The target is a cyanobacterial acyltransferase, possibly a single domain of it: MQTAQDKKLRYQICCEKLPLAVYREVAAHLRQVEGVETGLIPQQSQHFDYTQSQVGGLWVEYSEQVNPGARQQVDRILAYYSDRFGPWEPS

The starting nanobody, numbered sequentially along its chain, is: QVQLQQSGGGLVQAGGSLRLSCAASGRTLSVLIIGWFRQAPGKEREFVGGIKWSGGSTTYADSVRGRFTISRDDAKATVYLQMNSLKPEDTAVYYCATISAFITDYSAEYASIWGQGTQVTVSS

All structures and binding outcomes here are computed predictions, with no affinity measurements behind them.

The first candidate is S30N/V31N/Y110Q. In the binder's CDR1, S30 grazes the target's A79, S82 and D83, while V31 rests against helix residues D75, L78 and A79. In CDR3, Y110 lies on the target's L9. These replacements are expected to reduce affinity sharply, and no reliable bound arrangement emerges. Putting polar amides in place of valine and tyrosine probably weakens hydrophobic packing, though the effects cannot be separated. The starting design remains the running best.

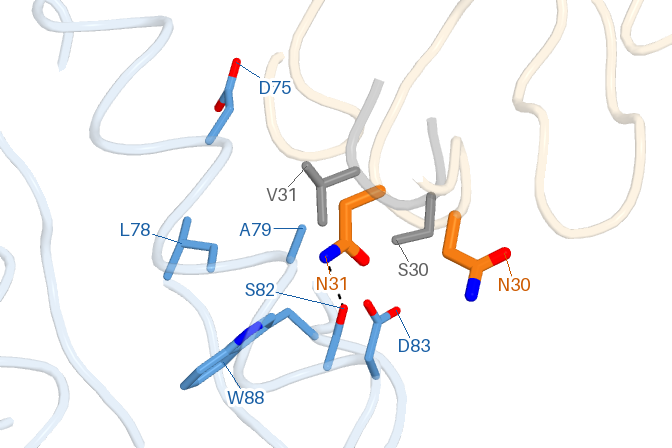
V31N and S30N are shown near the target's D75, L78, A79 and S82, with old side chains gray, new ones orange and target residues blue. Dashes in these pictures mark polar contacts in a single prediction; the text counts only contacts that most of the models share.

F102I changes a CDR3 phenylalanine that nestles among the target's Y11, I13, L78, W88 and P90. The candidate comes out far behind in the prediction, and the model cannot place it with confidence. Isoleucine is also hydrophobic, so that property alone is not enough. A short, branched side chain probably cannot cover this patch as a flat aromatic ring does.

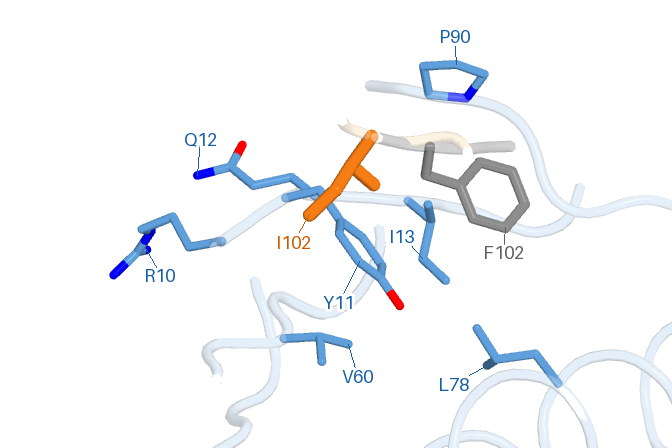
F102I is laid onto the earlier design's pose, near the target's Y11, I13, L78 and P90.

L32D/F102S replaces the same ring along with CDR1's L32, which leans on the target's D75. A large loss of affinity is expected, again without a dependable pose. Serine would leave the hydrophobic patch mostly uncovered, and aspartate would bring a negative charge toward D75. Either could contribute.

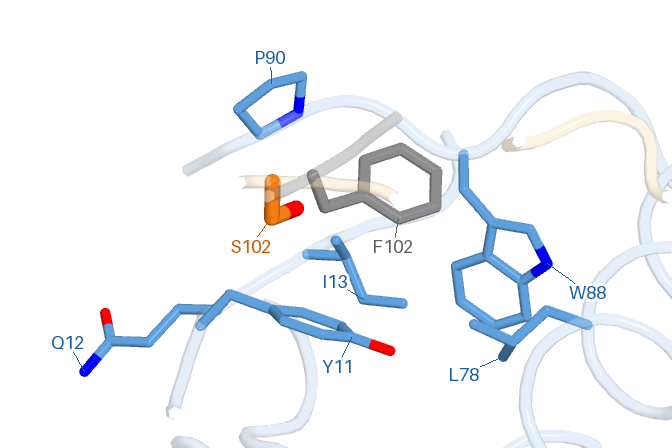
F102S is overlaid on the earlier design's pose, beside the target's Y11, I13, L78 and W88.

In S100M/A111V, both replacements fall in CDR3. S100 hydrogen bonds to the target's D75, and the backbone of A111 hydrogen bonds to the target's R71. This candidate comes out behind in the prediction. M100 merely packs against D75, V111 only brushes R71, and the binder shifts, separating its V31 and L32 from D75 and its F102 from P90. Trading hydrogen bonds for nonpolar bulk appears to suit these charged helix residues poorly.

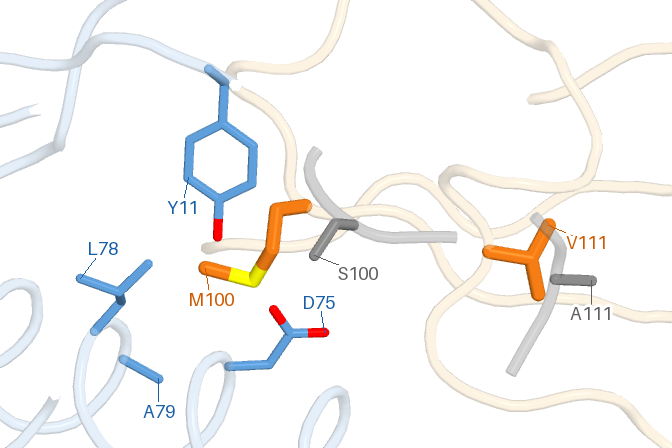
S100M and A111V are shown with the target's Y11, D75, L78 and A79.

The next candidate, F102W/S112K, alters the ring on the hydrophobic patch and a CDR3 serine that touches the target's Q72. The prediction puts it far behind and yields no trustworthy complex. Tryptophan may be too large for the space phenylalanine fills, or lysine may be unwelcome near the target's positive R71.

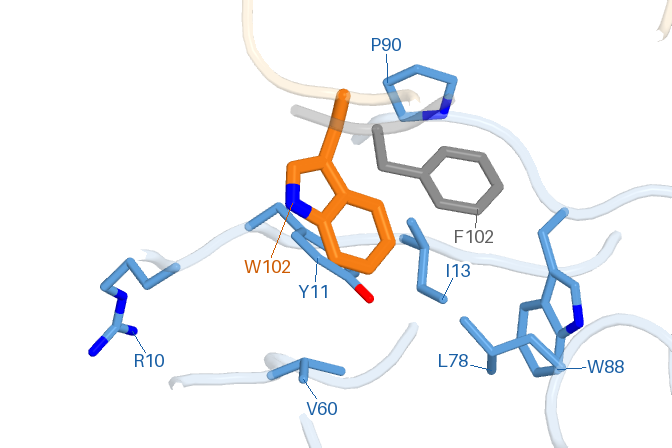
F102W is placed on the earlier design's pose, among the target's Y11, I13, L78, W88 and P90.

S100Y/D105W/Y110H makes three replacements in CDR3. S100 supplies the hydrogen bond to the target's D75, D105 has no lasting target contact, and Y110 covers the target's L9. Affinity is expected to fall steeply, and the binding pose is unresolved. A tyrosine at 100 might crowd the interface, but a change in loop shape or poorer packing on L9 is also possible.

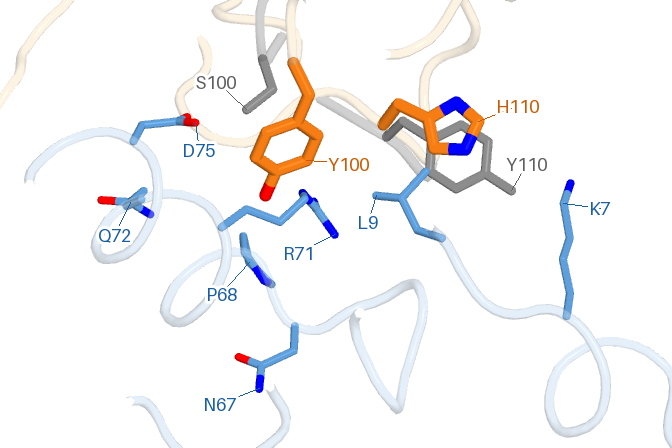
Y110H and S100Y are laid onto the earlier design's pose, near the target's L9, R71 and D75.

V31T/L32V returns to CDR1, where V31 meets the target's D75, L78 and A79, and L32 meets D75. The pair is expected to reduce affinity. T31 keeps the packing on L78 and A79 and hydrogen bonds to the backbone of D75, while V32 still reaches D75. The binder's S30 also gains a hydrogen bond to S82, but its F102 loses touch with P90. New hydrogen bonds must repay the cost of displacing water, and these may not make up for poorer hydrophobic packing.

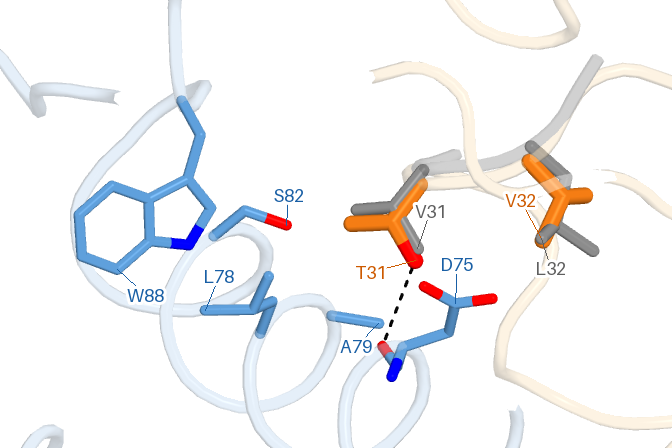
V31T and L32V are shown against the target's D75, L78, A79 and S82.

S100H changes only the binder serine that hydrogen bonds to the target's D75. It comes out far behind in the prediction, with no convincing placement on the target. Histidine can form hydrogen bonds too, so the likely difficulty is fitting its rigid ring and pointing it toward a partner.

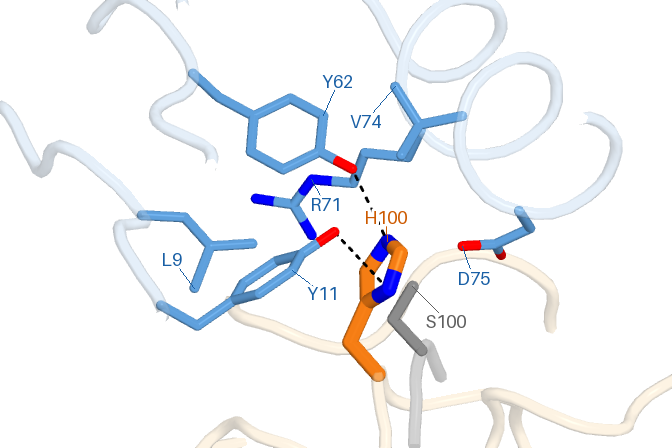
S100H is shown with the target's Y11, Y62, R71 and D75.

T28N/S112E replaces a CDR1 threonine resting on the target's A79 and the serine beside the target's Q72. The expected reduction in affinity is large. N28 only skims R76 and A79. E112 packs against R71 and makes a backbone hydrogen bond with Q72, but its negative charge lies close to D75. The contacts do not settle which replacement is responsible or why the loss is so great.

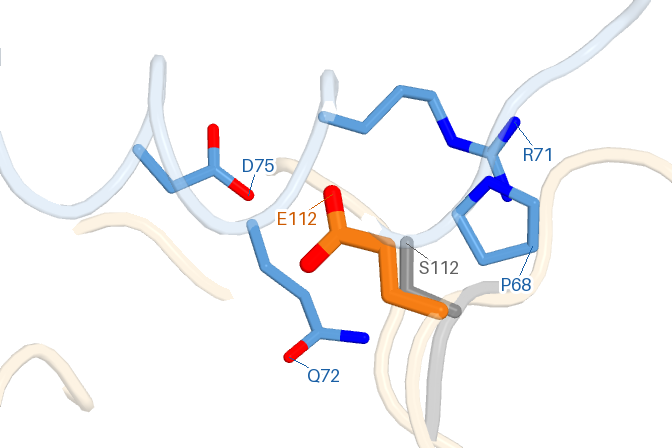
S112E is shown near the target's P68, R71, Q72 and D75.

With S112V, the binder's serine next to the target's Q72 is replaced alone. This candidate falls behind in the prediction. Valine packs against the target's P68 and R71 instead of Q72. A branched, nonpolar side chain may be a poor match for these largely polar surroundings, even when it finds something to touch.

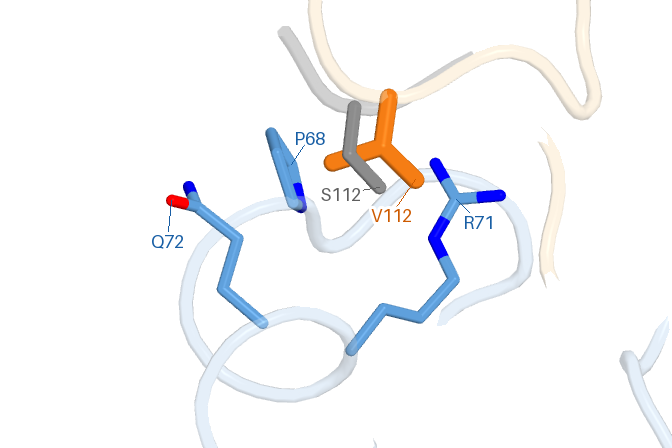
S112V is shown beside the target's P68, R71 and Q72.

L32F/Y110I/A111N changes the binder residues that pack on the target's D75, cover its L9 and form a backbone hydrogen bond to its R71, respectively. Much weaker binding is expected, and no pose is well supported. Larger side chains at 32 and 111 could crowd the helix, while isoleucine may fail to reproduce the fit of the tyrosine ring.

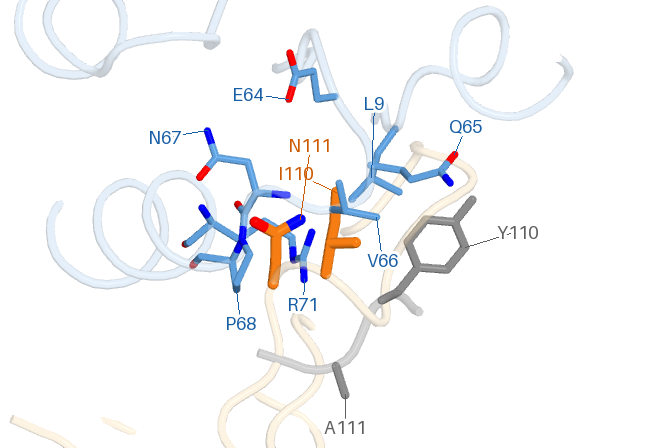
Y110I and A111N are overlaid on the earlier design's pose, near the target's L9, P68 and R71.

S30Y/S112L enlarges two binder serines, one lightly touching the target's A79, S82 and D83 and the other touching its Q72. The candidate lands far behind in the prediction, and its position on the target is uncertain. Leucine at 112 may share valine's apparent mismatch, although the bulk of Y30 could also matter. The starting design is still the running best.

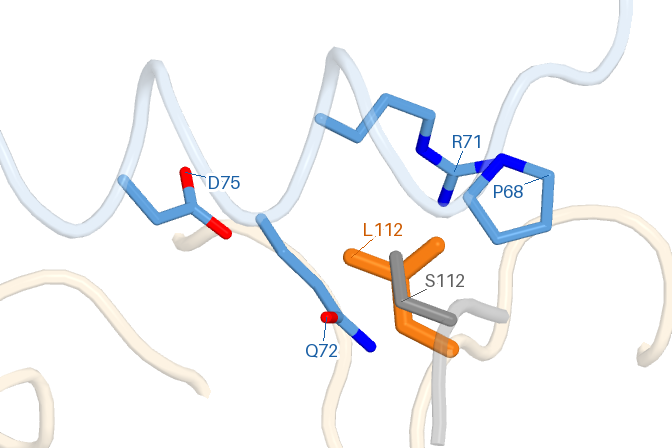
S112L is shown with the target's P68, R71, Q72 and D75.

I113T replaces a CDR3 isoleucine that packs against the target's Q72. It is expected to enhance affinity and becomes the running best. T113 hydrogen bonds to Q72, and the neighboring binder residue S112 gains a backbone hydrogen bond to the same glutamine. Threonine keeps a branched shape while adding a hydroxyl, which plausibly suits the glutamine's amide.

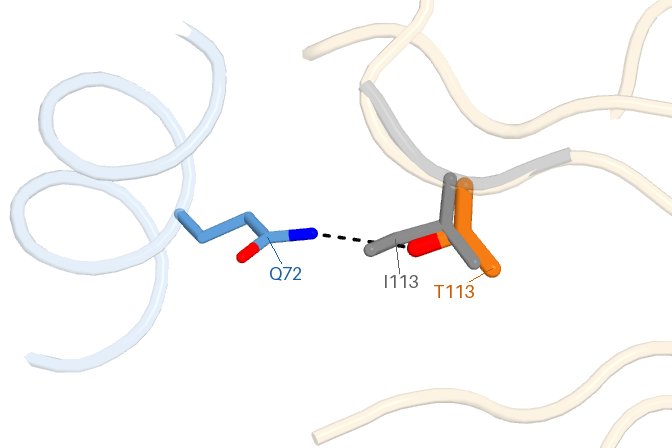
I113T is shown next to the target's Q72.

S112D/T113I introduces an aspartate and restores the isoleucine, replacing both binder residues that now hydrogen bond to the target's Q72. The candidate comes out ahead in the prediction and takes over as the running best. I113 packs on Q72 again, and D112 lies against R71, close to the like-charged D75. The binder's T28 gains contact with D75, but L32 loses its contact there, S100 loses its hydrogen bond, and F102 parts from L78.

These contacts do not readily explain the gain, though attraction between D112 and the positive R71 may help. The design differs from the start only by S112D, so a negative charge near D75 is unlikely to be the whole reason T28N/S112E fared poorly.

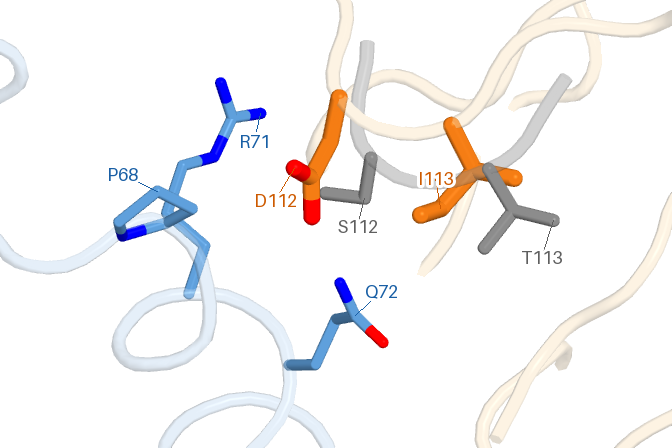
S112D and T113I are shown with the target's P68, R71 and Q72.

T28I/S100N/D112S is built on that design, in which T28 touches the target's D75, R76 and A79, S100 barely reaches its Y11 and R71, and D112 lies against R71. The combination is expected to enhance affinity further, and it becomes the running best. The pose shifts, leaving I28 without a steady contact while the binder's L29 settles onto D75, R76 and A79. S112 returns to Q72, and N100 packs on Y11 and hydrogen bonds to both Y11 and D75. Asparagine's compact amide seems well suited to linking the target's strand and helix, but no replacement can be credited alone.

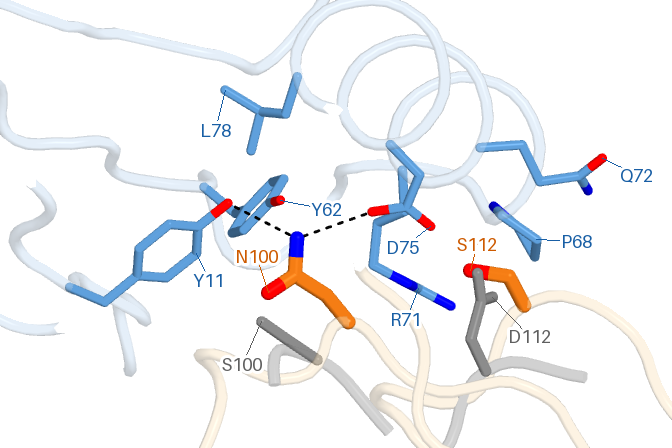
D112S and S100N are shown near the target's Y11, R71, Q72 and D75.

L29H/N100K/I103W replaces the binder leucine now on the helix, the asparagine linking Y11 and D75, and a CDR3 isoleucine that packs on the target's L9 and Y11. The prediction leaves this candidate far behind the running best, without a credible bound structure. Lysine could in principle pair with D75, but it may be too long for the space. Histidine's polarity or tryptophan's bulk could equally disturb the packing.

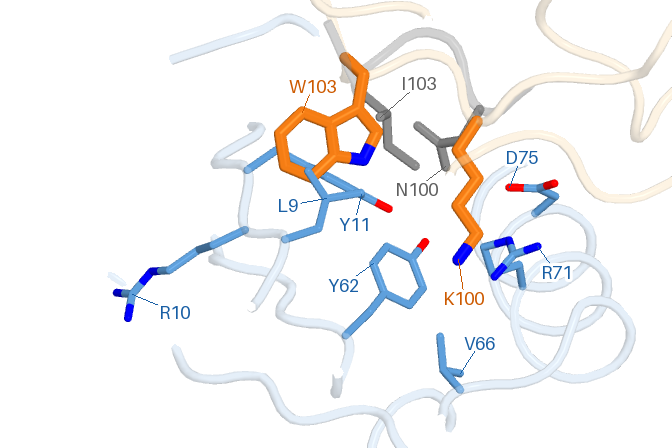
I103W and N100K are laid onto the earlier design's pose, near the target's L9, Y11, R71 and D75.

L32I/N100T/I113E changes L32, which again rests on the target's D75, along with the bridging N100 and the I113 that packs on the target's Q72. A large reduction in affinity is expected. T100 hydrogen bonds to and packs against D75, but lacks the link to Y11. I32 and E113 barely reach their partners, and the binder's F102 loses a contact with the target's E89. A bond to D75 is thus insufficient by itself, and the loss may reflect loosening at several places.

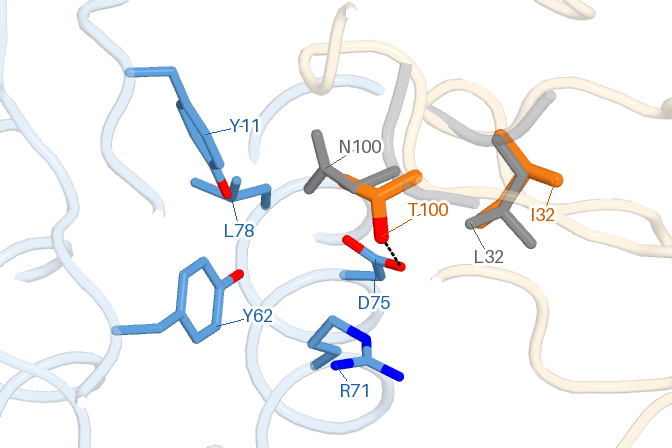
N100T and L32I are shown with the target's Y11, R71, D75 and L78.

The best design overall comes from the T28I/S100N/D112S candidate. With positions 112 and 113 back to their original residues, it differs from the start only by T28I/S100N. It comes out far ahead of the start in the prediction, with a confidently modelled interface.

Its sequence is: QVQLQQSGGGLVQAGGSLRLSCAASGRILSVLIIGWFRQAPGKEREFVGGIKWSGGSTTYADSVRGRFTISRDDAKATVYLQMNSLKPEDTAVYYCATINAFITDYSAEYASIWGQGTQVTVSS

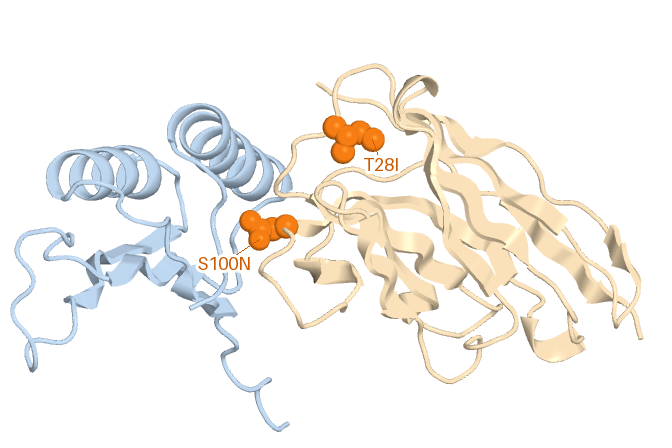
The whole final complex is shown with the target pale blue, the binder pale orange and the side chains that differ from the start as orange spheres.

For this target, the predictions favor a binder that covers the hydrophobic patch on the strands and adjoining loop while making well-placed polar contacts with the helix. In CDR3, they favor phenylalanine at 102, against the target's Y11, I13, W88, E89 and P90, with I103 on L9 and Y11 and Y110 on L9. Position 100 appears best served by a compact polar side chain such as asparagine, able to reach both Y11 and D75. The backbone of binder residues 109 to 111 hydrogen bonds to the target's R71. Position 112 accommodates a small polar serine or aspartate, and 113 can meet the target's Q72 with isoleucine or threonine.

In CDR1, the favored design lays aliphatic L29, V31 and L32 along the target's helix from D75 to A79, and its R27 forms a salt bridge with the target's D83. The predictions argue against swapping the ring at 102 for isoleucine, putting histidine at 100 or placing valine at 112. Less directly, because those replacements came in groups, they also discourage other bulky residues at 100 and polar residues in place of the aliphatic side chains of CDR1.